Mutating a nanobody against an ABM domain-containing protein

The target was an ABM domain-containing protein from Pseudomonadota: MTAMNVVHMRVKPGKEDDYVRLHQEMDIRSMPGGRNFWLIRSGERSFVVVGEWDSLEAMANARPAMVANLDKLRPLLEDLGGGRGLTEPWSGEVSLHVKP

The starting nanobody, numbered sequentially like the target, was: QVQLQESGGGLVQAGGSLRLSCATSTHSLSRFDMAWFRQAPGKEREFVAVLGAVGTGADYANSVKNRFTISRDNAKNTVYLQMNSLKPEDTAVYYCAALRFGDLDIKDLDKYNWGQGTQVTVSS

Predicted complex (target, then binder):
Amino acid sequence: MTAMNVVHMRVKPGKEDDYVRLHQEMDIRSMPGGRNFWLIRSGERSFVVVGEWDSLEAMANARPAMVANLDKLRPLLEDLGGGRGLTEPWSGEVSLHVKP
Amino acid sequence: QVQLQESGGGLVQAGGSLRLSCATSTHSLSRFDMAWFRQAPGKEREFVAVLGAVGTGADYANSVKNRFTISRDNAKNTVYLQMNSLKPEDTAVYYCAALRFGDLDIKDLDKYNWGQGTQVTVSS
Repeated sequence: MTAMNVVHMRVKPGKEDDYVRLHQEMDIRSMPGGRNFWLIRSGERSFVVVGEWDSLEAMANARPAMVANLDKLRPLLEDLGGGRGLTEPWSGEVSLHVKP
Repeated sequence: QVQLQESGGGLVQAGGSLRLSCATSTHSLSRFDMAWFRQAPGKEREFVAVLGAVGTGADYANSVKNRFTISRDNAKNTVYLQMNSLKPEDTAVYYCAALRFGDLDIKDLDKYNWGQGTQVTVSS
């Protein structure tokens, strides 16, 4: 069953281009069971990463690589406030997919 | 919030064994990375073991490798730490901790849901 992860991050002032460049350098397509990856710019310094996976198991197997990638991004990230730390994530199986 | 309850701590002689349990009635633990940490008096809380969500494997601190085993029983919604060949240096309060499966910030201890802890004392 298709699974997705969604991660909100805020980037330190002046680090936005570095942040995008680091994502371009990441070899996310080499992760087994990865389908699609999107980087959404939702504000001047606000970004949302969206990953689409063959299954929860595929996503779980990619977790060490995704953690290593976050470690590379950490110096560029600003605390989100309100006790959220550097990232605000959601993940799970897709319950409904409506196609045109 | 996940409410975690540890049990199984106590006093044991060096070379002995204990099995710690961690359970909850509030959430299914199958969707969490489940970890054990420990804290000796005057020291920082340190990583002991982690068992990944969704069938991912286990990892251990070097100091406990081949002596401790983390496992889970999803039917009982319980995670275990089997501690064998215990040493006085293993004396600490042991904490069960849960990190939501999708959370990648594994180094931020504030992101974990923590139990109350259980005392393990290993006498020489």

All structures, and all verdicts on whether a mutation helped or hurt binding, came from calculation rather than experiment.

The first mutant was G102M+D105E, in the nanobody's CDR3. Gly102 had only grazed the target, while Asp105 lay against the target's Leu70 and formed a salt bridge with its Arg74. The mutant was a better predicted binder and became the reference. Met102 nestled among target residues Met59, Arg63, Met66 and Ser91. Glu105 kept the salt bridge and hydrogen-bonded to the target's loop at Leu86 and Thr87. Added nonpolar contact and longer reach could each have helped.

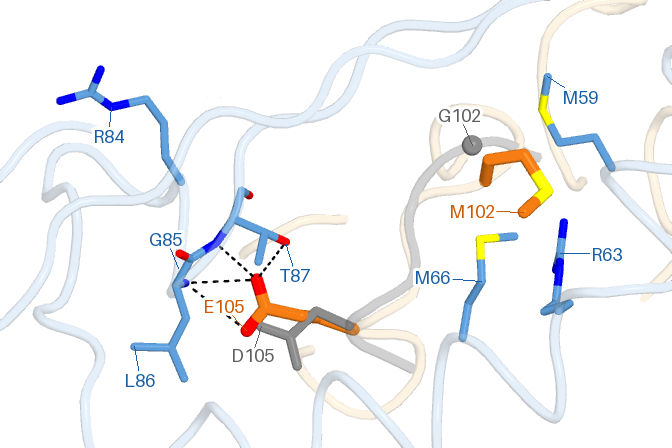
G102M+D105E is shown with old side chains gray, new ones orange, and target residues, including Met59, Met66 and Thr87, blue. Dashes in these pictures mark polar contacts in a single prediction; the text goes by what most predictions agree on, which may be fewer bonds.

Next came R100V+D110Y, also in CDR3. Arg100 had hydrogen-bonded to the backbone of the target's Pro89, and Asp110 had brushed its Gly83. The calculation strongly disfavored the pair. No reliable binding pose emerged, although valine's inability to make a side-chain hydrogen bond may have mattered.

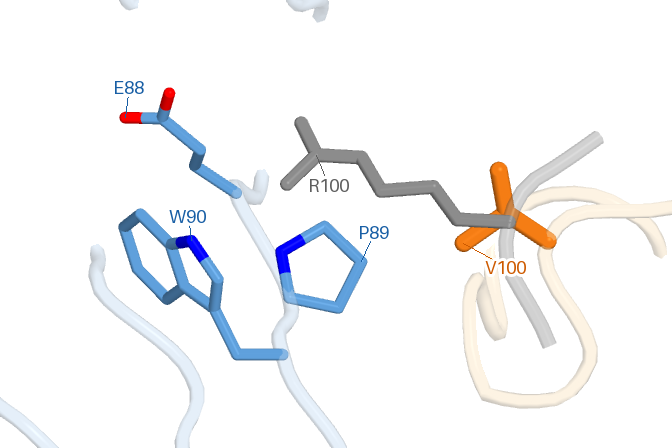
R100V is shown beside the target's Glu88, Pro89 and Trp90.

F101L+D103F replaced Phe101, which touched the target's Ala60 and made a backbone hydrogen bond to its Ser91, and Asp103, which rested on its Pro89. This mutant was predicted to bind far more weakly. It could not be placed with confidence, so no contacts explained the loss.

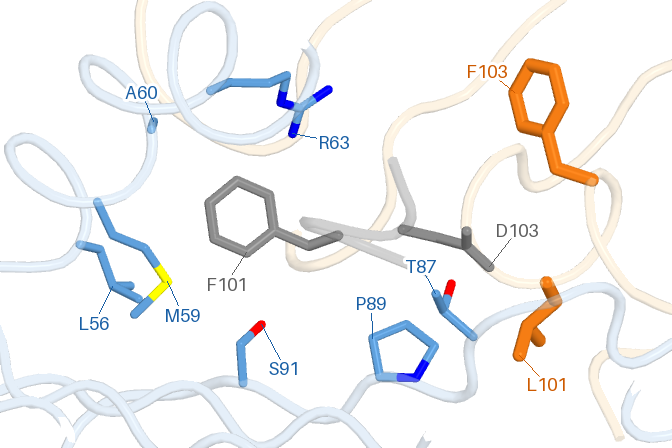
F101L+D103F is overlaid on the reference pose near the target's Ala60, Pro89 and Ser91.

E105D+D108N shortened the acid spanning the target's Arg74, Leu86 and Thr87, and neutralized a CDR3 aspartate that skimmed its Gly85. The pair was predicted to diminish binding. Asp105 still reached Arg74 and the Leu86 backbone but lost the bonds to Thr87, while Asn108 stayed peripheral. The missing methylene seemed the likelier cause.

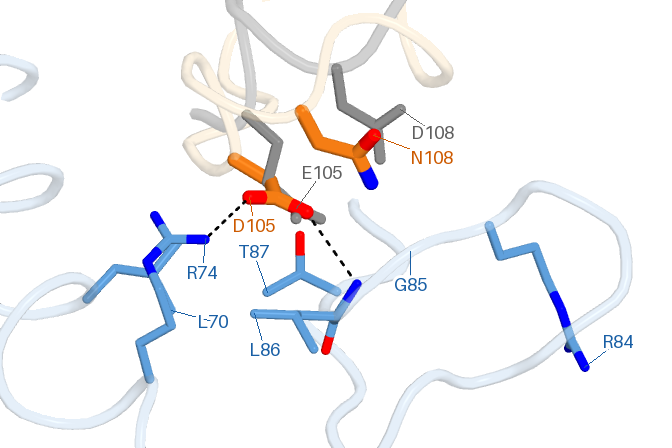
E105D+D108N is shown with the target's Arg74, Gly85, Leu86 and Thr87.

G52L+D110N changed a CDR2 glycine with no steady target contact and the aspartate near the target's Gly83. It was predicted to stabilize the complex, and both mutations entered the reference. Leu52 leaned on the target's Arg63, whereas Asn110 remained marginal. Leucine may have helped by covering the aliphatic stretch of that arginine, though it was not tested alone.

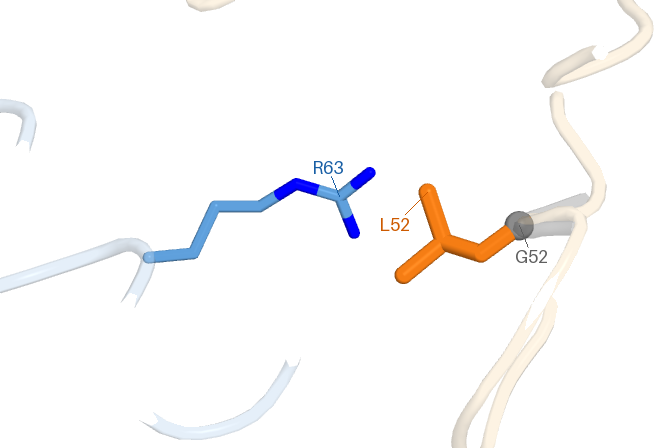
G52L is shown next to the target's Arg63.

D103N+E105D removed the charge resting on the target's Pro89 and shortened the glutamate bonded to its Arg74, Leu86 and Thr87. The result was a much poorer predicted binder, with no dependable pose. Since asparagine nearly matches aspartate in shape, the charge at nanobody position 103 may have counted alongside the reach at 105.

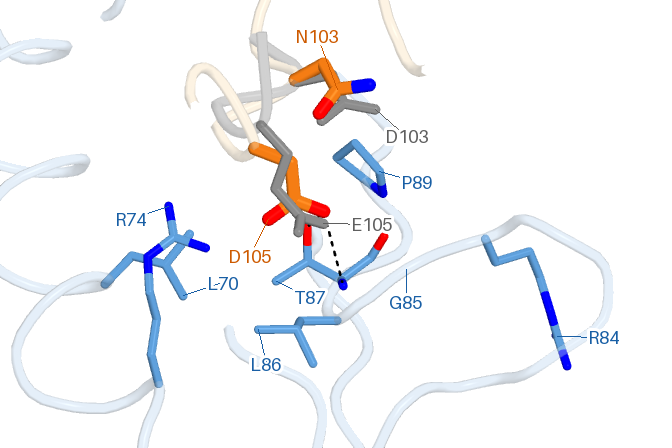
D103N+E105D is shown with the target's Arg74, Thr87 and Pro89.

In V54T+F101H, the CDR2 valine had covered Leu56, Glu57 and Ala60 on a target helix, and the phenylalanine had shared Ala60. The calculation disfavored this mutant. Thr54 retained only Leu56, and His101 only the backbone bond to the target's Ser91. Both replacements were more polar, which probably suited this largely hydrophobic patch less well.

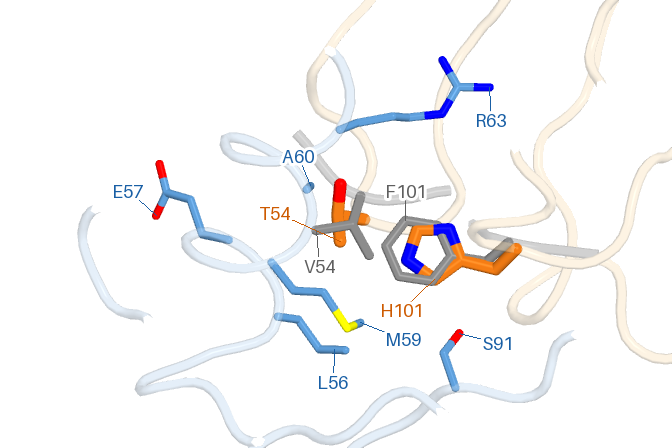
V54T+F101H is shown against the target's Leu56, Glu57, Ala60 and Ser91.

D33T+R100Y altered the CDR1 aspartate paired with the target's Arg63 and the arginine bonded to its Pro89 backbone. It was predicted to destabilize the complex severely. Tyr100 found new contacts with the target's Trp90 and Ser91, but Thr33 made no lasting contact, and the nanobody's Glu105 parted from the target's Arg74. The gains along the strand apparently could not repay two lost salt bridges.

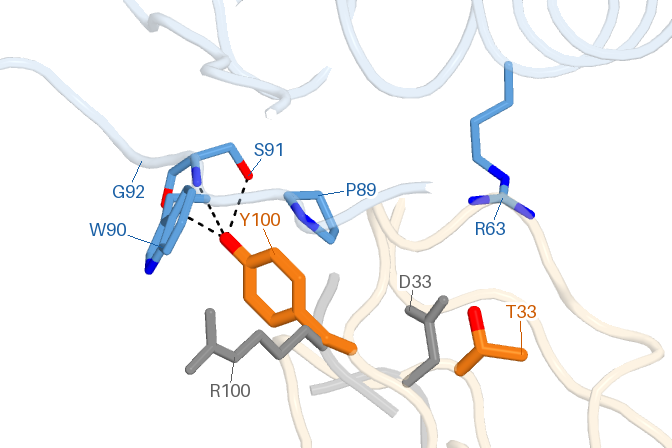
D33T+R100Y is shown with the target's Arg63, Pro89, Trp90 and Ser91.

L104R+N110T exchanged a CDR3 leucine seated on the target's Met66 and Val67, and the asparagine at the edge of its Gly83. Predicted binding was greatly diminished, and the pose was uncertain. Arginine would plausibly have been a poor fit on a nonpolar helix surface close to the target's own Arg63.

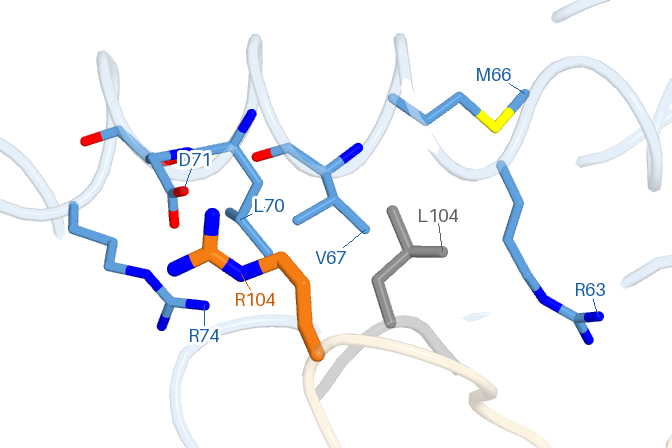
L104R is overlaid on the reference pose near the target's Arg63, Met66 and Val67.

D33Y+D103H put rings in place of two aspartates, one paired with the target's Arg63 and the other lying on its Pro89. This was a far poorer predicted binder. Without a trustworthy pose the cause stayed open, but tyrosine could not have preserved the salt bridge.

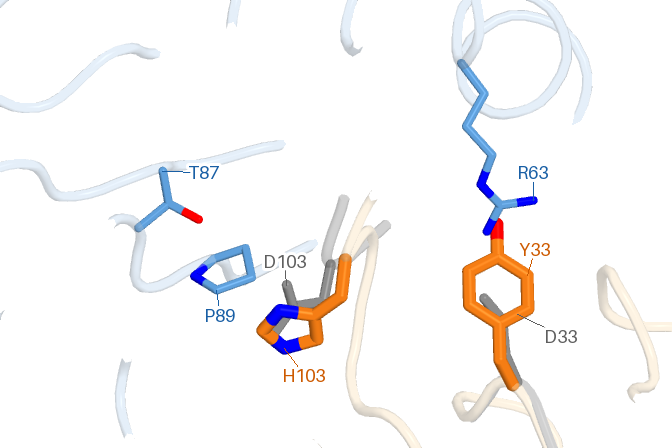
D33Y+D103H is overlaid on the reference pose beside the target's Arg63, Thr87 and Pro89.

L52G+M102G restored two glycines. Leu52 had touched the target's Arg63, and Met102 its Met59, Arg63 and Met66. The mutant was predicted to bind more weakly. Gly52 made no stable contact, Gly102 merely grazed the target's Pro89 and Ser91, and the salt bridge to its Arg74 disappeared. This suggested that the packing around Arg63 had been useful.

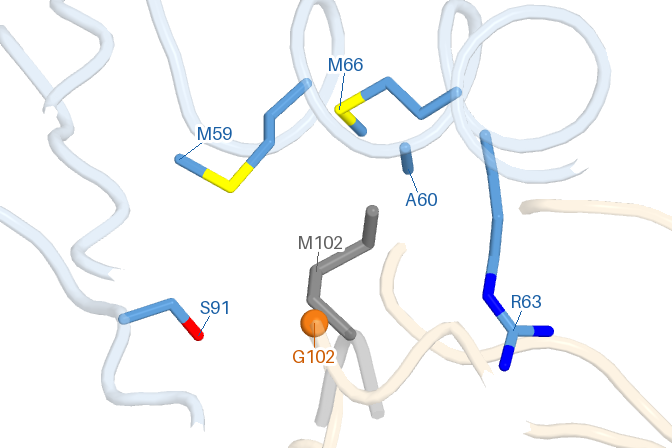
M102G is shown with the target's Met59, Arg63 and Met66.

M102G+E105D reversed both of the first mutations, affecting the methionine on the target's helix and the glutamate on its Leu86 and Thr87. It was heavily disfavored by the calculation. Gly102 gave up the helix packing and Asp105 the Thr87 bonds. A salt bridge returned between the nanobody's Lys107 and the target's Asp71, but seemingly fell well short of compensating.

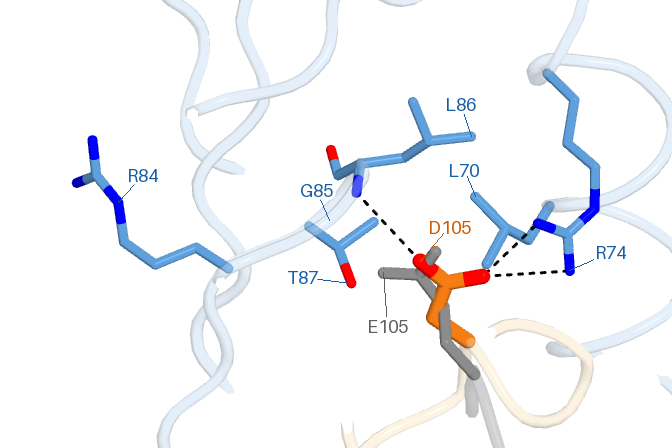
E105D is shown beside the target's Arg74, Leu86 and Thr87.

R31L+I106M changed a CDR1 and a CDR3 residue, neither in steady contact in the reference, although they had met the target's Glu93 and Val67, respectively, at the start. The mutant was predicted to bind more tightly and became the reference. Leu31 lightly touched the target's Leu56, Ser91 and Gly92, and Met106 just reached its Arg63. Such faint contacts did not explain the gain.

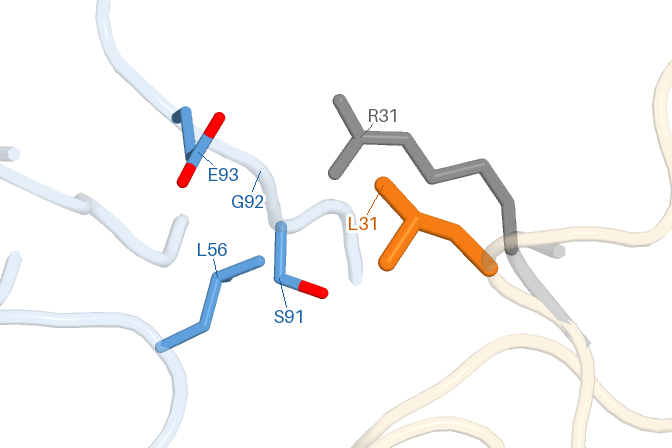
R31L is shown near the target's Leu56, Ser91, Gly92 and Glu93.

F101T+K111Q replaced the ring now resting on the target's Leu56 and Ala60, and a CDR3 lysine hydrogen-bonded to the backbone of its Arg84 and Thr87. The pair was predicted to diminish binding sharply and gave no convincing pose. The smaller side chains may have loosened the hold on helix and loop at once.

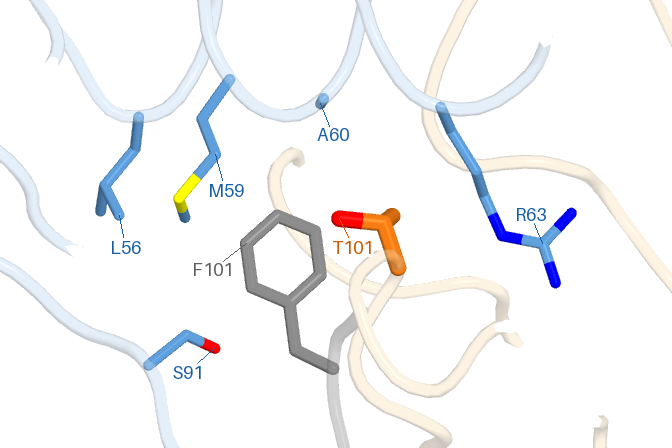
F101T is shown against the target's Leu56, Met59 and Ala60.

V54K+D103V changed the valine over the target's Leu56, Glu57 and Ala60, and the aspartate on its Pro89. It was predicted to destabilize the complex greatly. Lys54 lost Leu56 and formed no salt bridge with Glu57. Val103 kept Pro89 and added a backbone bond to the target's Arg63, but the salt bridge to its Arg74 was lost. Extra net positive charge may also have been unwelcome near these arginines.

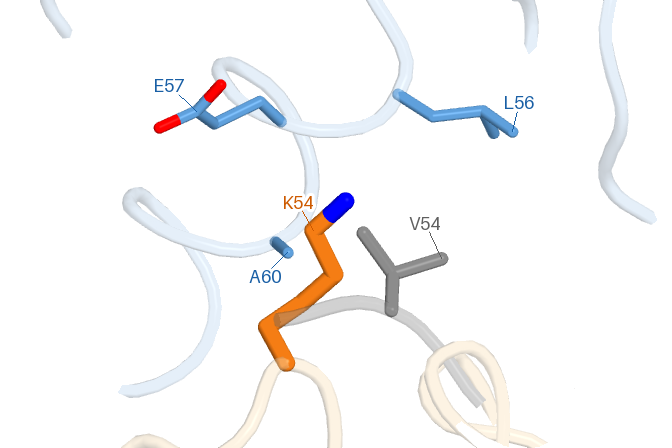
V54K is shown with the target's Leu56, Glu57 and Ala60.

R100D+F101L reversed the charge bonded to the target's Pro89 backbone and replaced the ring on its Leu56 and Ala60. The mutant was a much poorer predicted binder. Asp100 touched Pro89 and bonded to the target's Ser91, while Leu101 kept Ala60 but not Leu56. The nanobody's Met102 and Glu105 also lost their respective holds on the target's Arg63 and Arg74, suggesting that the disturbance spread along CDR3.

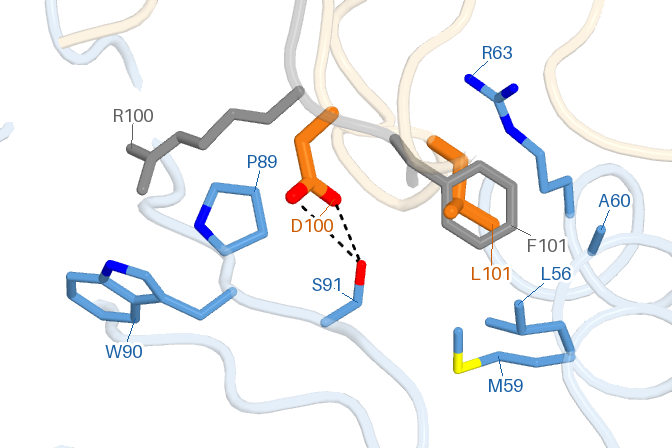
R100D+F101L is shown with the target's Leu56, Ala60, Pro89 and Ser91.

M102Y+M106Q replaced two methionines, the first set among the target's Met59, Arg63 and Met66, the second glancing off Arg63. It was predicted to bind far more weakly. Tyr102 kept Met59 and Met66 and added the target's Asn5 and Ser91, but left Arg63. The contacts hardly accounted for so large a drop, though a rigid, polar-tipped ring may have fitted less well than flexible methionine.

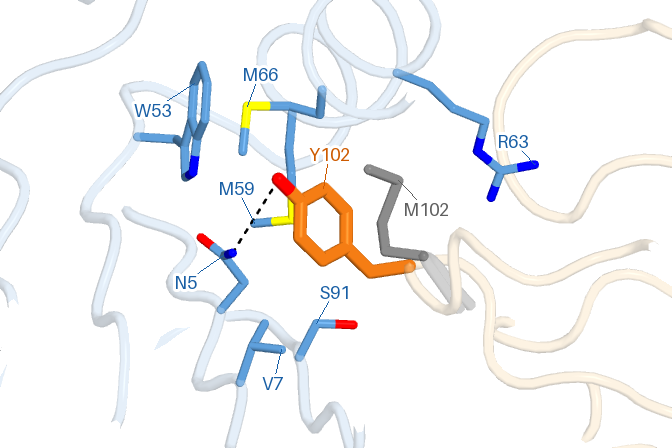
M102Y is shown among the target's Asn5, Met59, Arg63, Met66 and Ser91.

A53G+E105D trimmed a CDR2 alanine with no persistent target contact and the glutamate linking the target's Arg74, Leu86 and Thr87. The calculation strongly disfavored it. Gly53 gained no contact, and Asp105 retained only the salt bridge. Lost hydrogen bonds to the target's loop were again a likely cause, perhaps compounded by a more flexible CDR2.

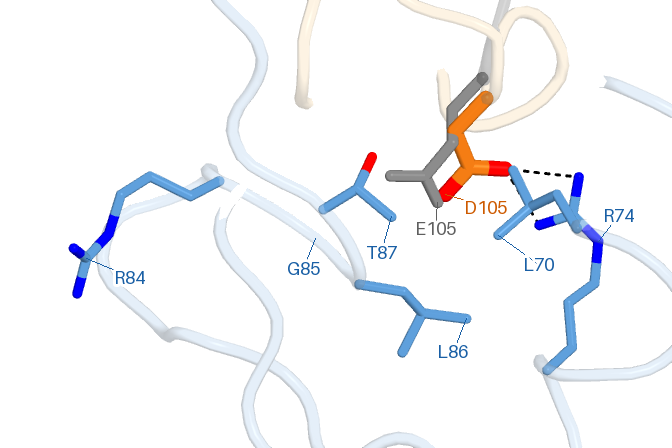
E105D is shown with the target's Arg74 and its loop from Arg84 to Thr87.

The best design carried R31L+G52L+G102M+D105E+I106M+D110N and was a far better predicted binder than the starting nanobody, with a confidently modelled interface: QVQLQESGGGLVQAGGSLRLSCATSTHSLSLFDMAWFRQAPGKEREFVAVLLAVGTGADYANSVKNRFTISRDNAKNTVYLQMNSLKPEDTAVYYCAALRFMDLEMKDLNKYNWGQGTQVTVSS

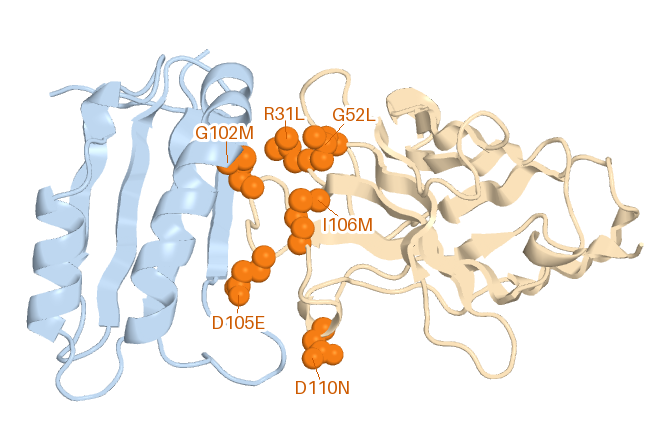
The final complex is shown with the target pale blue, the nanobody pale orange and the mutated side chains as orange spheres.

The predictions favored a nanobody that laid hydrophobic side chains along the target's helical surface: Val54 and Phe101 over its Leu56 and Ala60, flexible Met102 among its Met59, Arg63 and Met66, and Leu104 on its Met66 and Val67. They also favored acids opposite the target's arginines, with Asp33 facing Arg63 and Glu105 facing Arg74 while reaching on to the target's Leu86 and Thr87. The nanobody's Lys111 bonded to the backbone of that same loop, and its Arg100 and Asp103 held the target's Pro89. Leu31, Leu52, Met106 and Asn110 arrived in favored mutants, but their roles were less clear.

Because the mutations came in pairs, each preference remained an inference. The calculations consistently disfavored mutants that shortened the nanobody's Glu105, removed the charge at 33, 100, 103 or 111, put polar or charged side chains at 54 or 104, replaced Phe101, or exchanged Met102 for glycine or tyrosine.